# A helical minibinder against a Sel1 repeat protein

An arginine on a target loop met a binder tyrosine at the end of the binder's first helix. The target was a Sel1 repeat-containing protein from Oxalobacteraceae, and the binder had 71 residues, forming two helices joined by a loop. All structures and outcomes here were computed rather than measured, and real binding may differ.

Target sequence: MNLTIRYSLLLAAAGACLGMYLSTTGSSGERLSVKAGPAPVSSPSPRSRELISPFAPGTAYQENSFATAPPPSTAVYARNGRQVDLGGLTAQEYIAKWNSLARSGDKDAAYNVYQAAAVCASNDEPAPAYNSAAELDRFLDQRKKLLALCEGVNPAQLQERLSFLALAARAGKVEAQIDYFMEGPYGHDTDLAKNADDPVVQQWKTEAVAELKSAAGQGEPFALALLAQVYDAGELLPRDAKLSLAYKVAEADARNSALSEDQLRRNAGTHMSDADFAGALQTGRQIASACCKKNHLSPQE

Starting design: MDLEEFLEELEDLLNEMEDKVEFYEKVLEYKPGNLKMEQKEKEKFIKKIEKIIEKIEKLVEKYERDLKKRS

Co-folded model of the target and the binder:
């Protein structure tokens, strides 16, 4: 399904809800009569949807405004989408270059070996569903280039990359900590709910959360954003709306991106008490103070 | 469910939708990604939005039933 089609359906659903609202307010509801009337697309908070900007005109139909500029045709990416610079080498040559240092426990070399193997790990995965012939053609072209780049990389090297990733993550390398979460428990696409009883999945959930917390503690704002989603989803951990909000506060603070209390209150929703909301804000500020109040220099070298 | 409750629940669902859009933007900014990664993140995002749309549809159906009982 095209993203633009989904946004059109979302807007239609919101419009139908608002149309029902307007048809009912004509008989009562003084709170609603104050704000319901003026525009065809009236909402309880005028223009609050426009603050999200991803629905700006023309943003998604052909060139998705959510996406960055198209990568260069020579760009190489790991399975998890991280760009990898092999320095003009094949993946096997790059692995060979760093393998001895990686096996000796060097965290940067271990991450380098992981990254090169991760470039090749996607070759064995089935093609995902695509929304257009152009997207499928780009996928097939990329796969053809990767088959050539990955000549000589064997299944043992693909599997072993997970051990090198874990080594680099445990050593505190922030990129590896995020990649550990993104790679999943088996190093391929996995239905976590279907496999919830597998001890490998259970251990990965525990370790992935620990790695994200370590990356967040080092001031990585994306790790804070990931933790907010983890606590909201309730898949890796039980759902916790207060901690989810606290990590949103901490991420905004870490980015120096002031969110108004009104925006945070809307994120908390109508079911969070004022006491829980205030506690979540305080917890979020404490998280940010602990990880992220470093205004100069490279805070984490 | 009265009108005020309906609007509060609807607003909560729309705000949840905004949250998922904002997170998707952060994913794209952090990892511009290869085409396969873009497709996987898009599918995750679409599934999250579809679940929210289902909740909105159920909310509307409940409110419509409550209107009939009051009329």
């Amino acid at each position: 399904m095209n993203l633009t089609i989904r946004y059109s359906l979302l807007l239609a659903a919101a419009g139908a809800c608002l149309g029902m609202y307007l048809s009912t307010t004509g008989s009562s509801g003084e709170r609603l009569s104050v704000k319901a009337g003026p525009a065809p697309v009236s909402s309880p908070s005028p223009r609050s949807r426009e603050l999200i900007s991803p629905f700006a005109p023309g943003t998604a139909y052909q060139e998705n405004s959510f996406a960055t500029a198209p990568p260069p045709s020579t760009a190489v990416y790991a399975r998890n989408g991280r760009q990898v610079d092999l320095g003009g080498l094949t993946a096997q040559e790059y692995i060979a270059k760093w393998n001895s240092l990686a096996r000796s426990g060097d965290k940067d070399a271990a991450y380098n070996v992981y990254q090169a193997a991760a470039v090749c790990a996607s070759n064995d995965e089935p093609a995902p569903a695509y929304n257009s012939a152009a997207e499928l053609d780009r996928f097939l072209d990329q796969r053809k280039k990767l088959l050539a780049l990955c000549e000589g990389v064997n299944p043992a090297q693909l599997q072993e990359r997970l051990s090198f990733l874990a080594l680099a993550a445990r050593a505190g390398k922030v990129e590896a900590q995020i990649d550990y979460f993104m790679e999943g428990p088996y190093g391929h696409d996995t239905d976590l709910a279907k496999n919830a009883d597998d001890p490998v999945v259970q251990q990965w959930k525990t370790e992935a959360v620990a790695e994200l917390k370590s990356a967040a503690g080092q001031g990585e704002p994306f790790a804070l954003a990931l933790l907010a989603q983890v606590y909201d989803a309730g898949e890796l951990l039980p759902r916790d709306a207060k901690l989810s909000l606290a990590y949103k506060v901490a991420e905004a603070d870490a980015r120096n991106s002031a969110l108004s209390e009104d925006q945070l209150r809307r994120n908390a929703g109508t079911h969070m008490s004022d006491a829980d909301f205030a506690g979540a804000l305080q917890t979020g500020r404490q998280i940010a103070s602990a990880c992220c109040k470093k205004n100069h220099l490279s805070p984490q070298e | 469910m009265d009108l005020e409750e309906f609007l509060e629940e609807l607003e909560d669902l729309l705000n949840e939708m905004e949250d998922k859009v904002e997170f998707y933007e952060k994913v794209l900014e952090y990892k511009p990604g290869n085409l396969k990664m873009e497709q996987k993140e898009k599918e995750k995002f679409i599934k999250k939005i579809e679940k929210i749309i289902e909740k909105i549809e159920k909310l509307v159906e409940k409110y419509e039933r409550d209107l009939k009982k009051r009329s």

Each variant was made from the working design, the best one up to that point. All substitutions were in the binder.

## The middle of the binder

Relative to the starting design, Q39E made the predicted interaction neither stronger nor weaker. Binder Q39 had rested against target P128 and Y130 and hydrogen-bonded to the A129 backbone. Glutamate only grazed target S28 and P128, so the original contacts seemed dispensable.

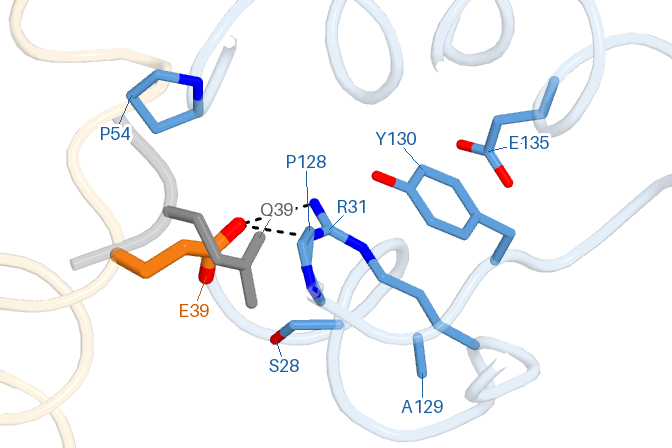
Q39E, with the old side chain gray, the new one orange, and target residues including P128, A129 and Y130 blue. Each close-up shows one of several predicted models, with close polar atoms joined by dashes; the discussion ignores those that don't recur across predictions.

Predicted binding after E25F was unchanged. Binder E25 had no regular partner, and phenylalanine reached target Y21 as the pose shifted, apparently without net benefit.

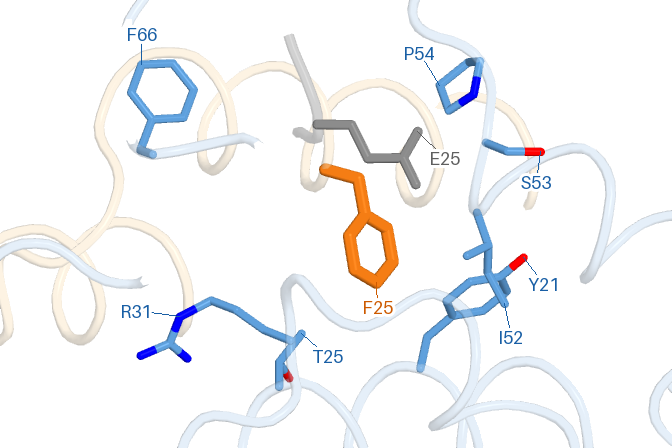
E25F beside target Y21, T25 and F66.

Applied to the working design, L10F+Y30M+N34S strongly disfavored modelled binding. Binder Y30 had hydrogen-bonded to target R82 and lain against R82, I178 and F222; methionine kept only F222. Binder S34 loosened a contact with target Y77, and position 10 remained unengaged. Losing the tyrosine was a plausible cause, though it was not isolated.

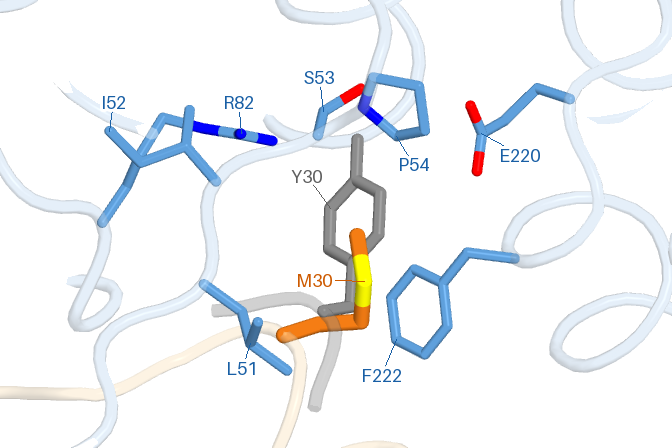
Y30M among target R82, E220 and F222.

## Along the first helix

F23Y made the predicted interaction much weaker than the working design's. Binder F23 had nestled against target A225, L226 and Q229, and tyrosine lost A225 in a shifted pose. The added hydroxyl probably fitted poorly on this largely nonpolar patch.

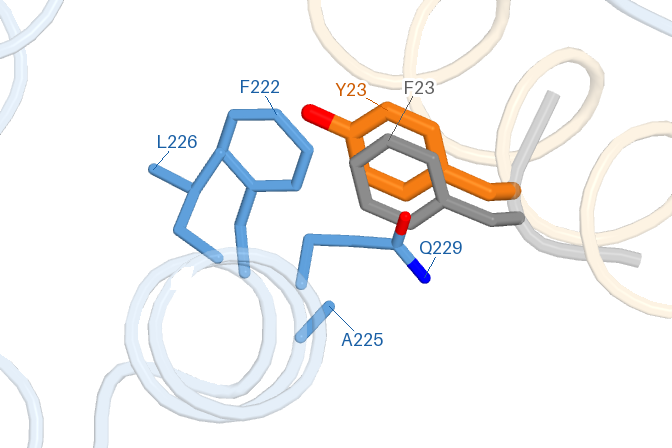
F23Y against target F222, A225, L226 and Q229.

Computed binding after D12T+E18F+D19E was greatly reduced. Binder T12 lost the aspartate's hydrogen bonds to target T270. Binder E19 kept the salt bridge to target K248 but hydrogen-bonded to N267 in place of Q229, while binder F18 met target C17. Binder E8 and E9 also released target T270 and H271, suggesting that this end of the helix had lost its anchoring.

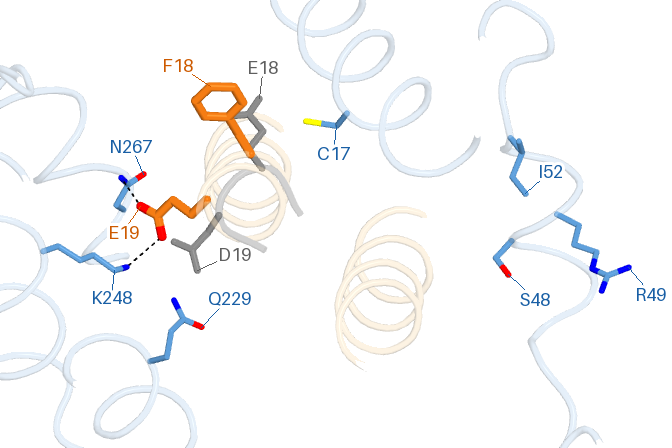
D19E and E18F near target C17, Q229, K248 and N267.

L7F was binding-neutral in the prediction. Neither leucine nor phenylalanine made a lasting target contact, so the larger side chain seemingly had nothing to grip.

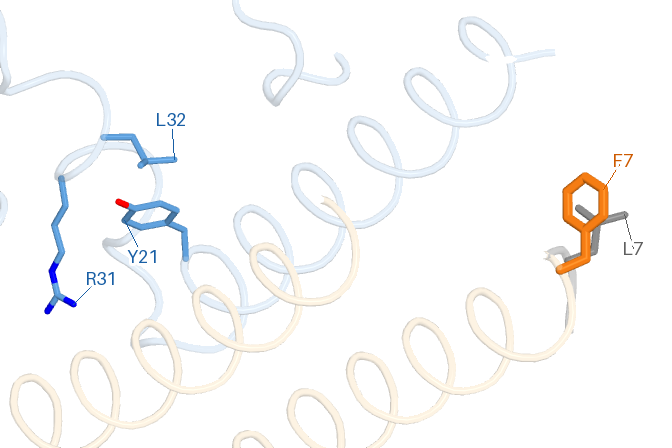
L7F with target Y21, R31 and L32.

Relative to the working design, L7A+E11L+K20H weakened the modelled interaction. Binder K20 had formed a salt bridge with target D232 and a hydrogen bond with Q229. Histidine, shorter and mostly uncharged, made neither, which may explain the decline. Binder A7 and L11 found no steady partners, and binder D19 also lost its bond to target Q229.

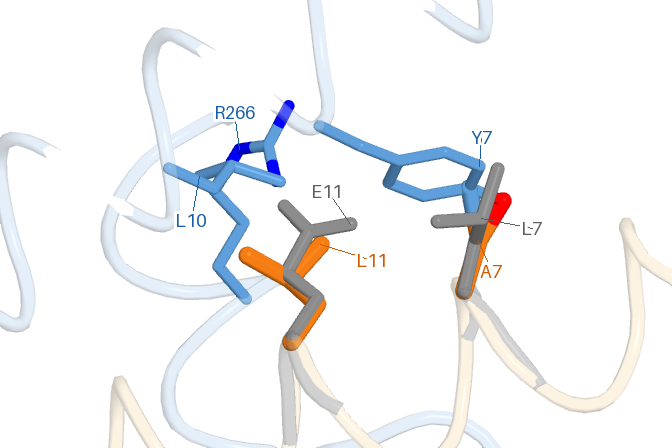
L7A and E11L near target Y7, L10 and R266, with the old binder laid onto the new pose.

Predicted binding after F6K+M17L+K26E fell sharply. The binder could not be placed reliably, leaving its new contacts unknown. Binder F6 and M17 had been unengaged, whereas K26 had formed a salt bridge with target E251. Glutamate there could have turned attraction into repulsion.

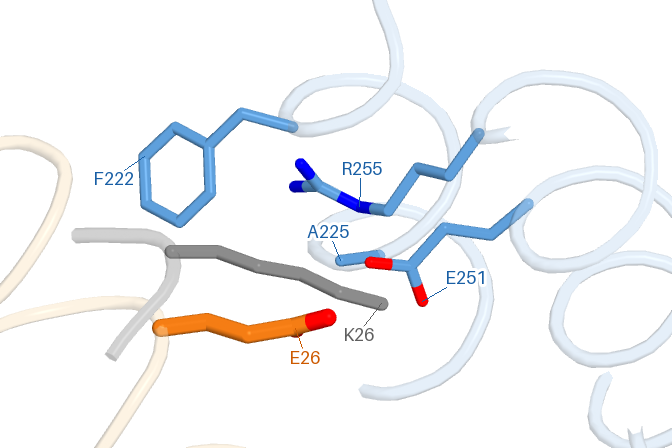
K26E near target F222, E251 and R255.

## The connecting loop and its flanks

Applied to the working design, E11L+Y30N+M37N disfavored predicted binding. Binder N30, like methionine before it, retained target F222 but lost R82 and I178, again suggesting a need for tyrosine's reach. Binder N37 kept target G81 but gave up N80, and binder L11 lost a faint contact with target R266.

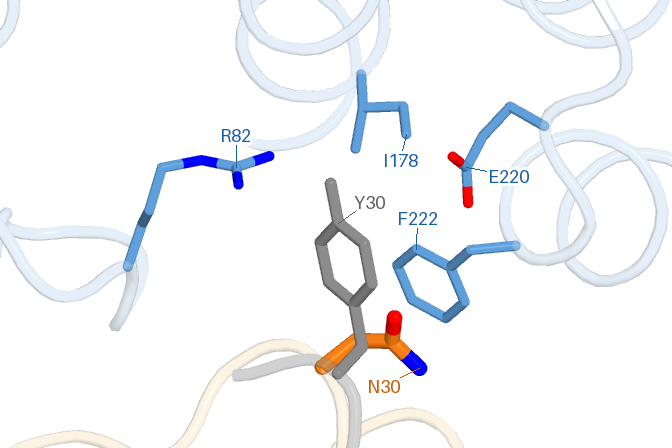
Y30N among target R82, I178, E220 and F222.

K31Y+M37F+F45G made the predicted interaction stronger, and this variant became the working design. Binder K31 had paired with target D179 but sat near the positive R82. Tyrosine hydrogen-bonded to D179 and spread across target N80, G81, R82, I178 and M182. Binder F37 kept methionine's partners, target N80 and G81, while binder G45 just brushed target Y21. Better packing and less repulsion at position 31 offered a likely explanation, but the substitutions were not separated.

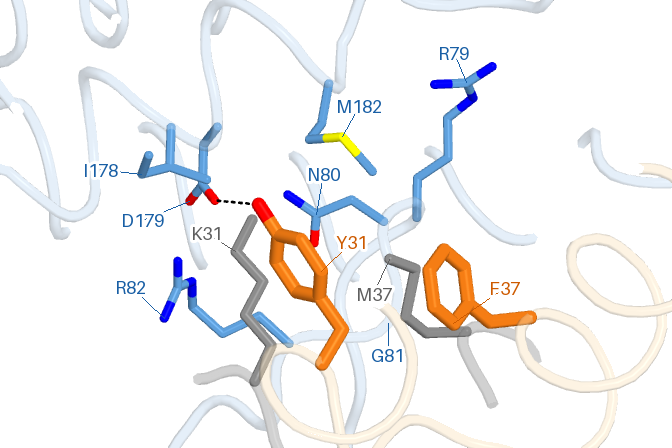
K31Y and M37F beside target N80, G81, R82, D179 and M182.

Modelled binding after E18I+P32Y+K36H was reduced. Binder K36 had hydrogen-bonded to the backbone of target S122 and E125 and leaned on P128 and F139; histidine held none of these. Binder Y32 gained packing against target Y61, E63 and G81, and binder I18 made no steady contact. The losses at position 36 may have outweighed the gains.

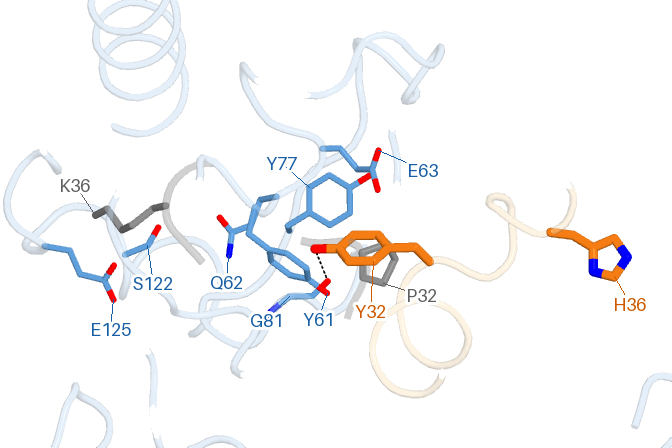
P32Y and K36H with target Y61, E63, G81, S122 and E125.

## Across both helices

Applied to the working design, K69A was predicted to be binding-neutral. Neither side chain engaged the target from this position near the binder's C-terminus.

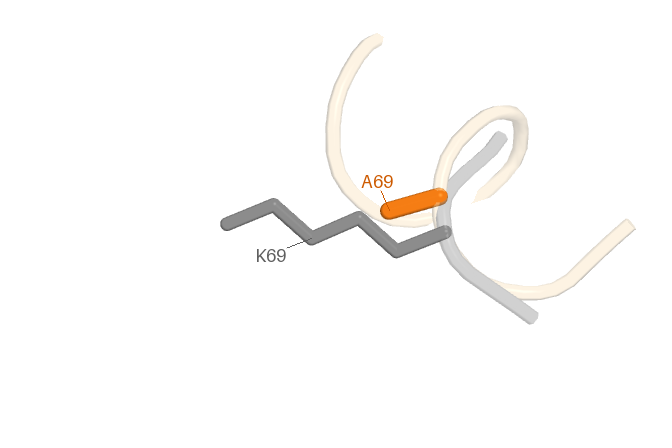
K69A, with no target residue close enough to draw.

Relative to the working design, L3D+E29P+E38F made the computed interaction far weaker, and no dependable pose emerged. Binder L3 had touched the target's own L3, binder E38 had skimmed target T25, and binder E29 had been free. Aspartate might have spoiled a hydrophobic contact, or proline might have distorted the end of the first helix.

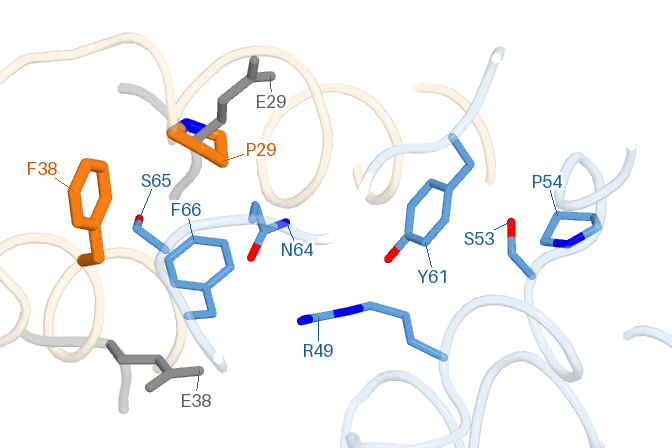
E29P and E38F near target S53, P54, Y61 and F66.

Predicted binding after F6N+E25I+I46L was much reduced. Binder N6 lost the phenylalanine's contact with target Y7. Binder I46 had pressed against target Y21 and L22, whereas leucine only brushed L18 and Y21. Binder I25 was unengaged. Poorer hydrophobic packing may have unsettled the first helix, which also lost hydrogen bonds to target H271 and Q229.

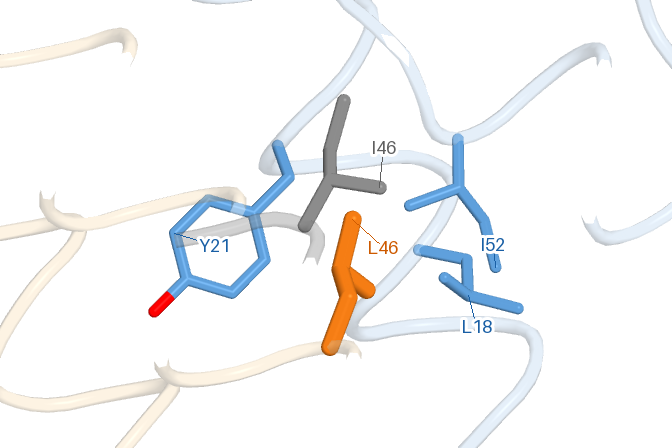
I46L near target L18, Y21 and I52, with the old binder laid onto the new pose.

## The start of the second helix

F37L disfavored modelled binding. Binder F37 had covered target N80 and G81, but leucine reached only N80. Binder N34 and L35 also slipped off target Y77 and Y130, respectively. The broad ring perhaps seated this region better against the target loop.

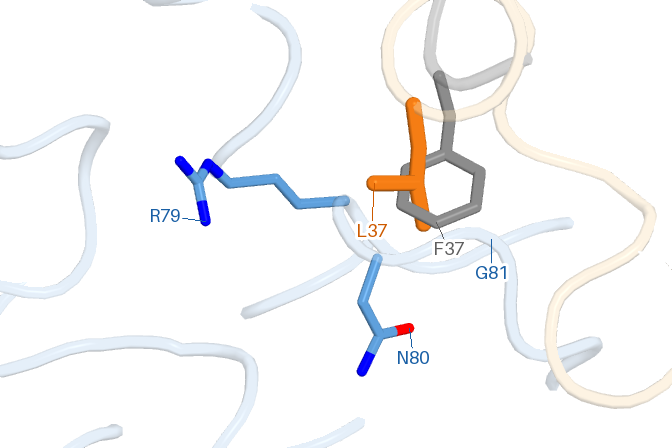
F37L against target R79, N80 and G81.

Relative to the working design, K36E strengthened the predicted interaction, and it was carried forward. Despite its hydrogen bonds, binder K36 had placed a positive charge near target R143. Glutamate formed a salt bridge with that arginine and stayed against target P128 and F139. The charge match probably helped, as may new contacts from binder K40 and E43 to target P128.

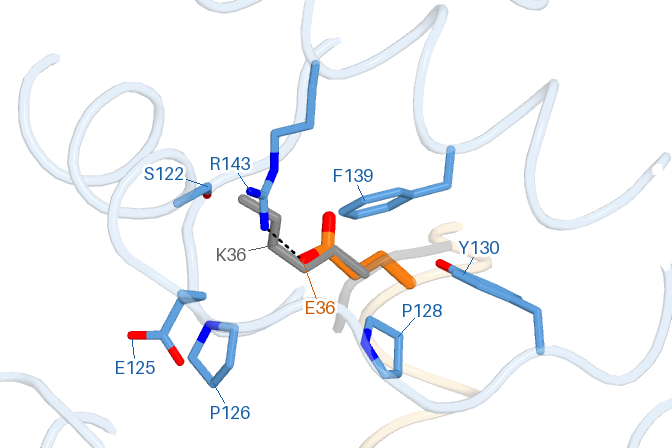
K36E among target E125, P128, F139 and R143.

## The first helix and the loop

Computed binding after E8A+Y24F+N34S improved, and the variant became the working design. Binder Y24 had lacked a steady partner in the preceding design, whereas phenylalanine settled against target Y21. Binder A8 and S34 preserved contacts with target T270 and Y77, respectively. Binder L10 also reached target L10, and binder M17 reached target A14. Broader hydrophobic packing was a plausible reason, with no single substitution shown to be responsible.

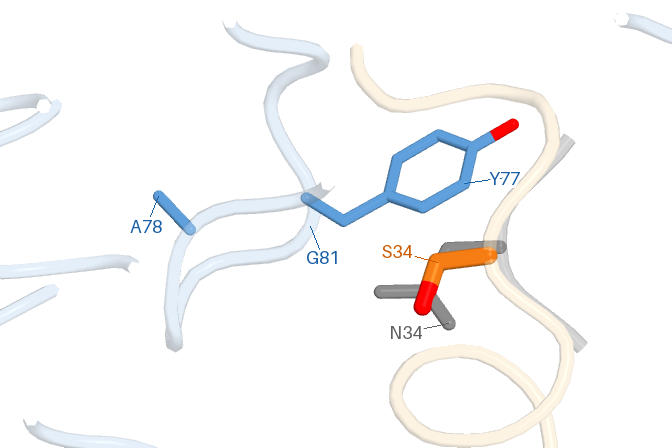
N34S beside target Y77, A78 and G81.

## The whole interface

The best design overall carried E8A+Y24F+K31Y+N34S+K36E+M37F+F45G and was predicted to bind far better than the start.

Final design: MDLEEFLAELEDLLNEMEDKVEFFEKVLEYYPGSLEFEQKEKEKGIKKIEKIIEKIEKLVEKYERDLKKRS

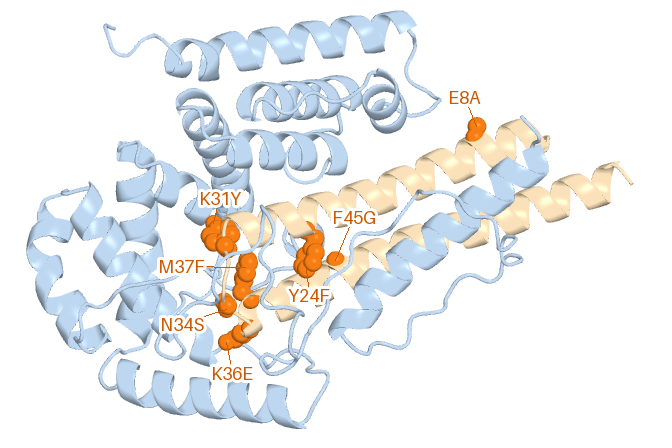
The final complex, with the target pale blue, the binder pale orange, and side chains that differ from the start as orange spheres.

The clearest predicted preferences came from single substitutions: phenylalanine over tyrosine at binder position 23, against target A225 and L226; phenylalanine over leucine at 37, against target N80 and G81; and glutamate over lysine at 36, opposite target R143.

With less certainty, since the substitutions came in groups, the predictions favored tyrosines at binder positions 30 and 31, combining packing and hydrogen bonds around target R82 and D179. They also favored keeping binder D12, D19, K20 and K26 opposite target T270, K248, D232 and E251, respectively, and hydrophobic binder F6, F24 and I46 along the target helix bearing Y7 and Y21.

Bulk alone at binder position 7 or 25 brought no predicted gain. The predictions went against variants that added a hydroxyl at 23, shortened the side chain at 30, or broke the first helix's charge pairs with the target.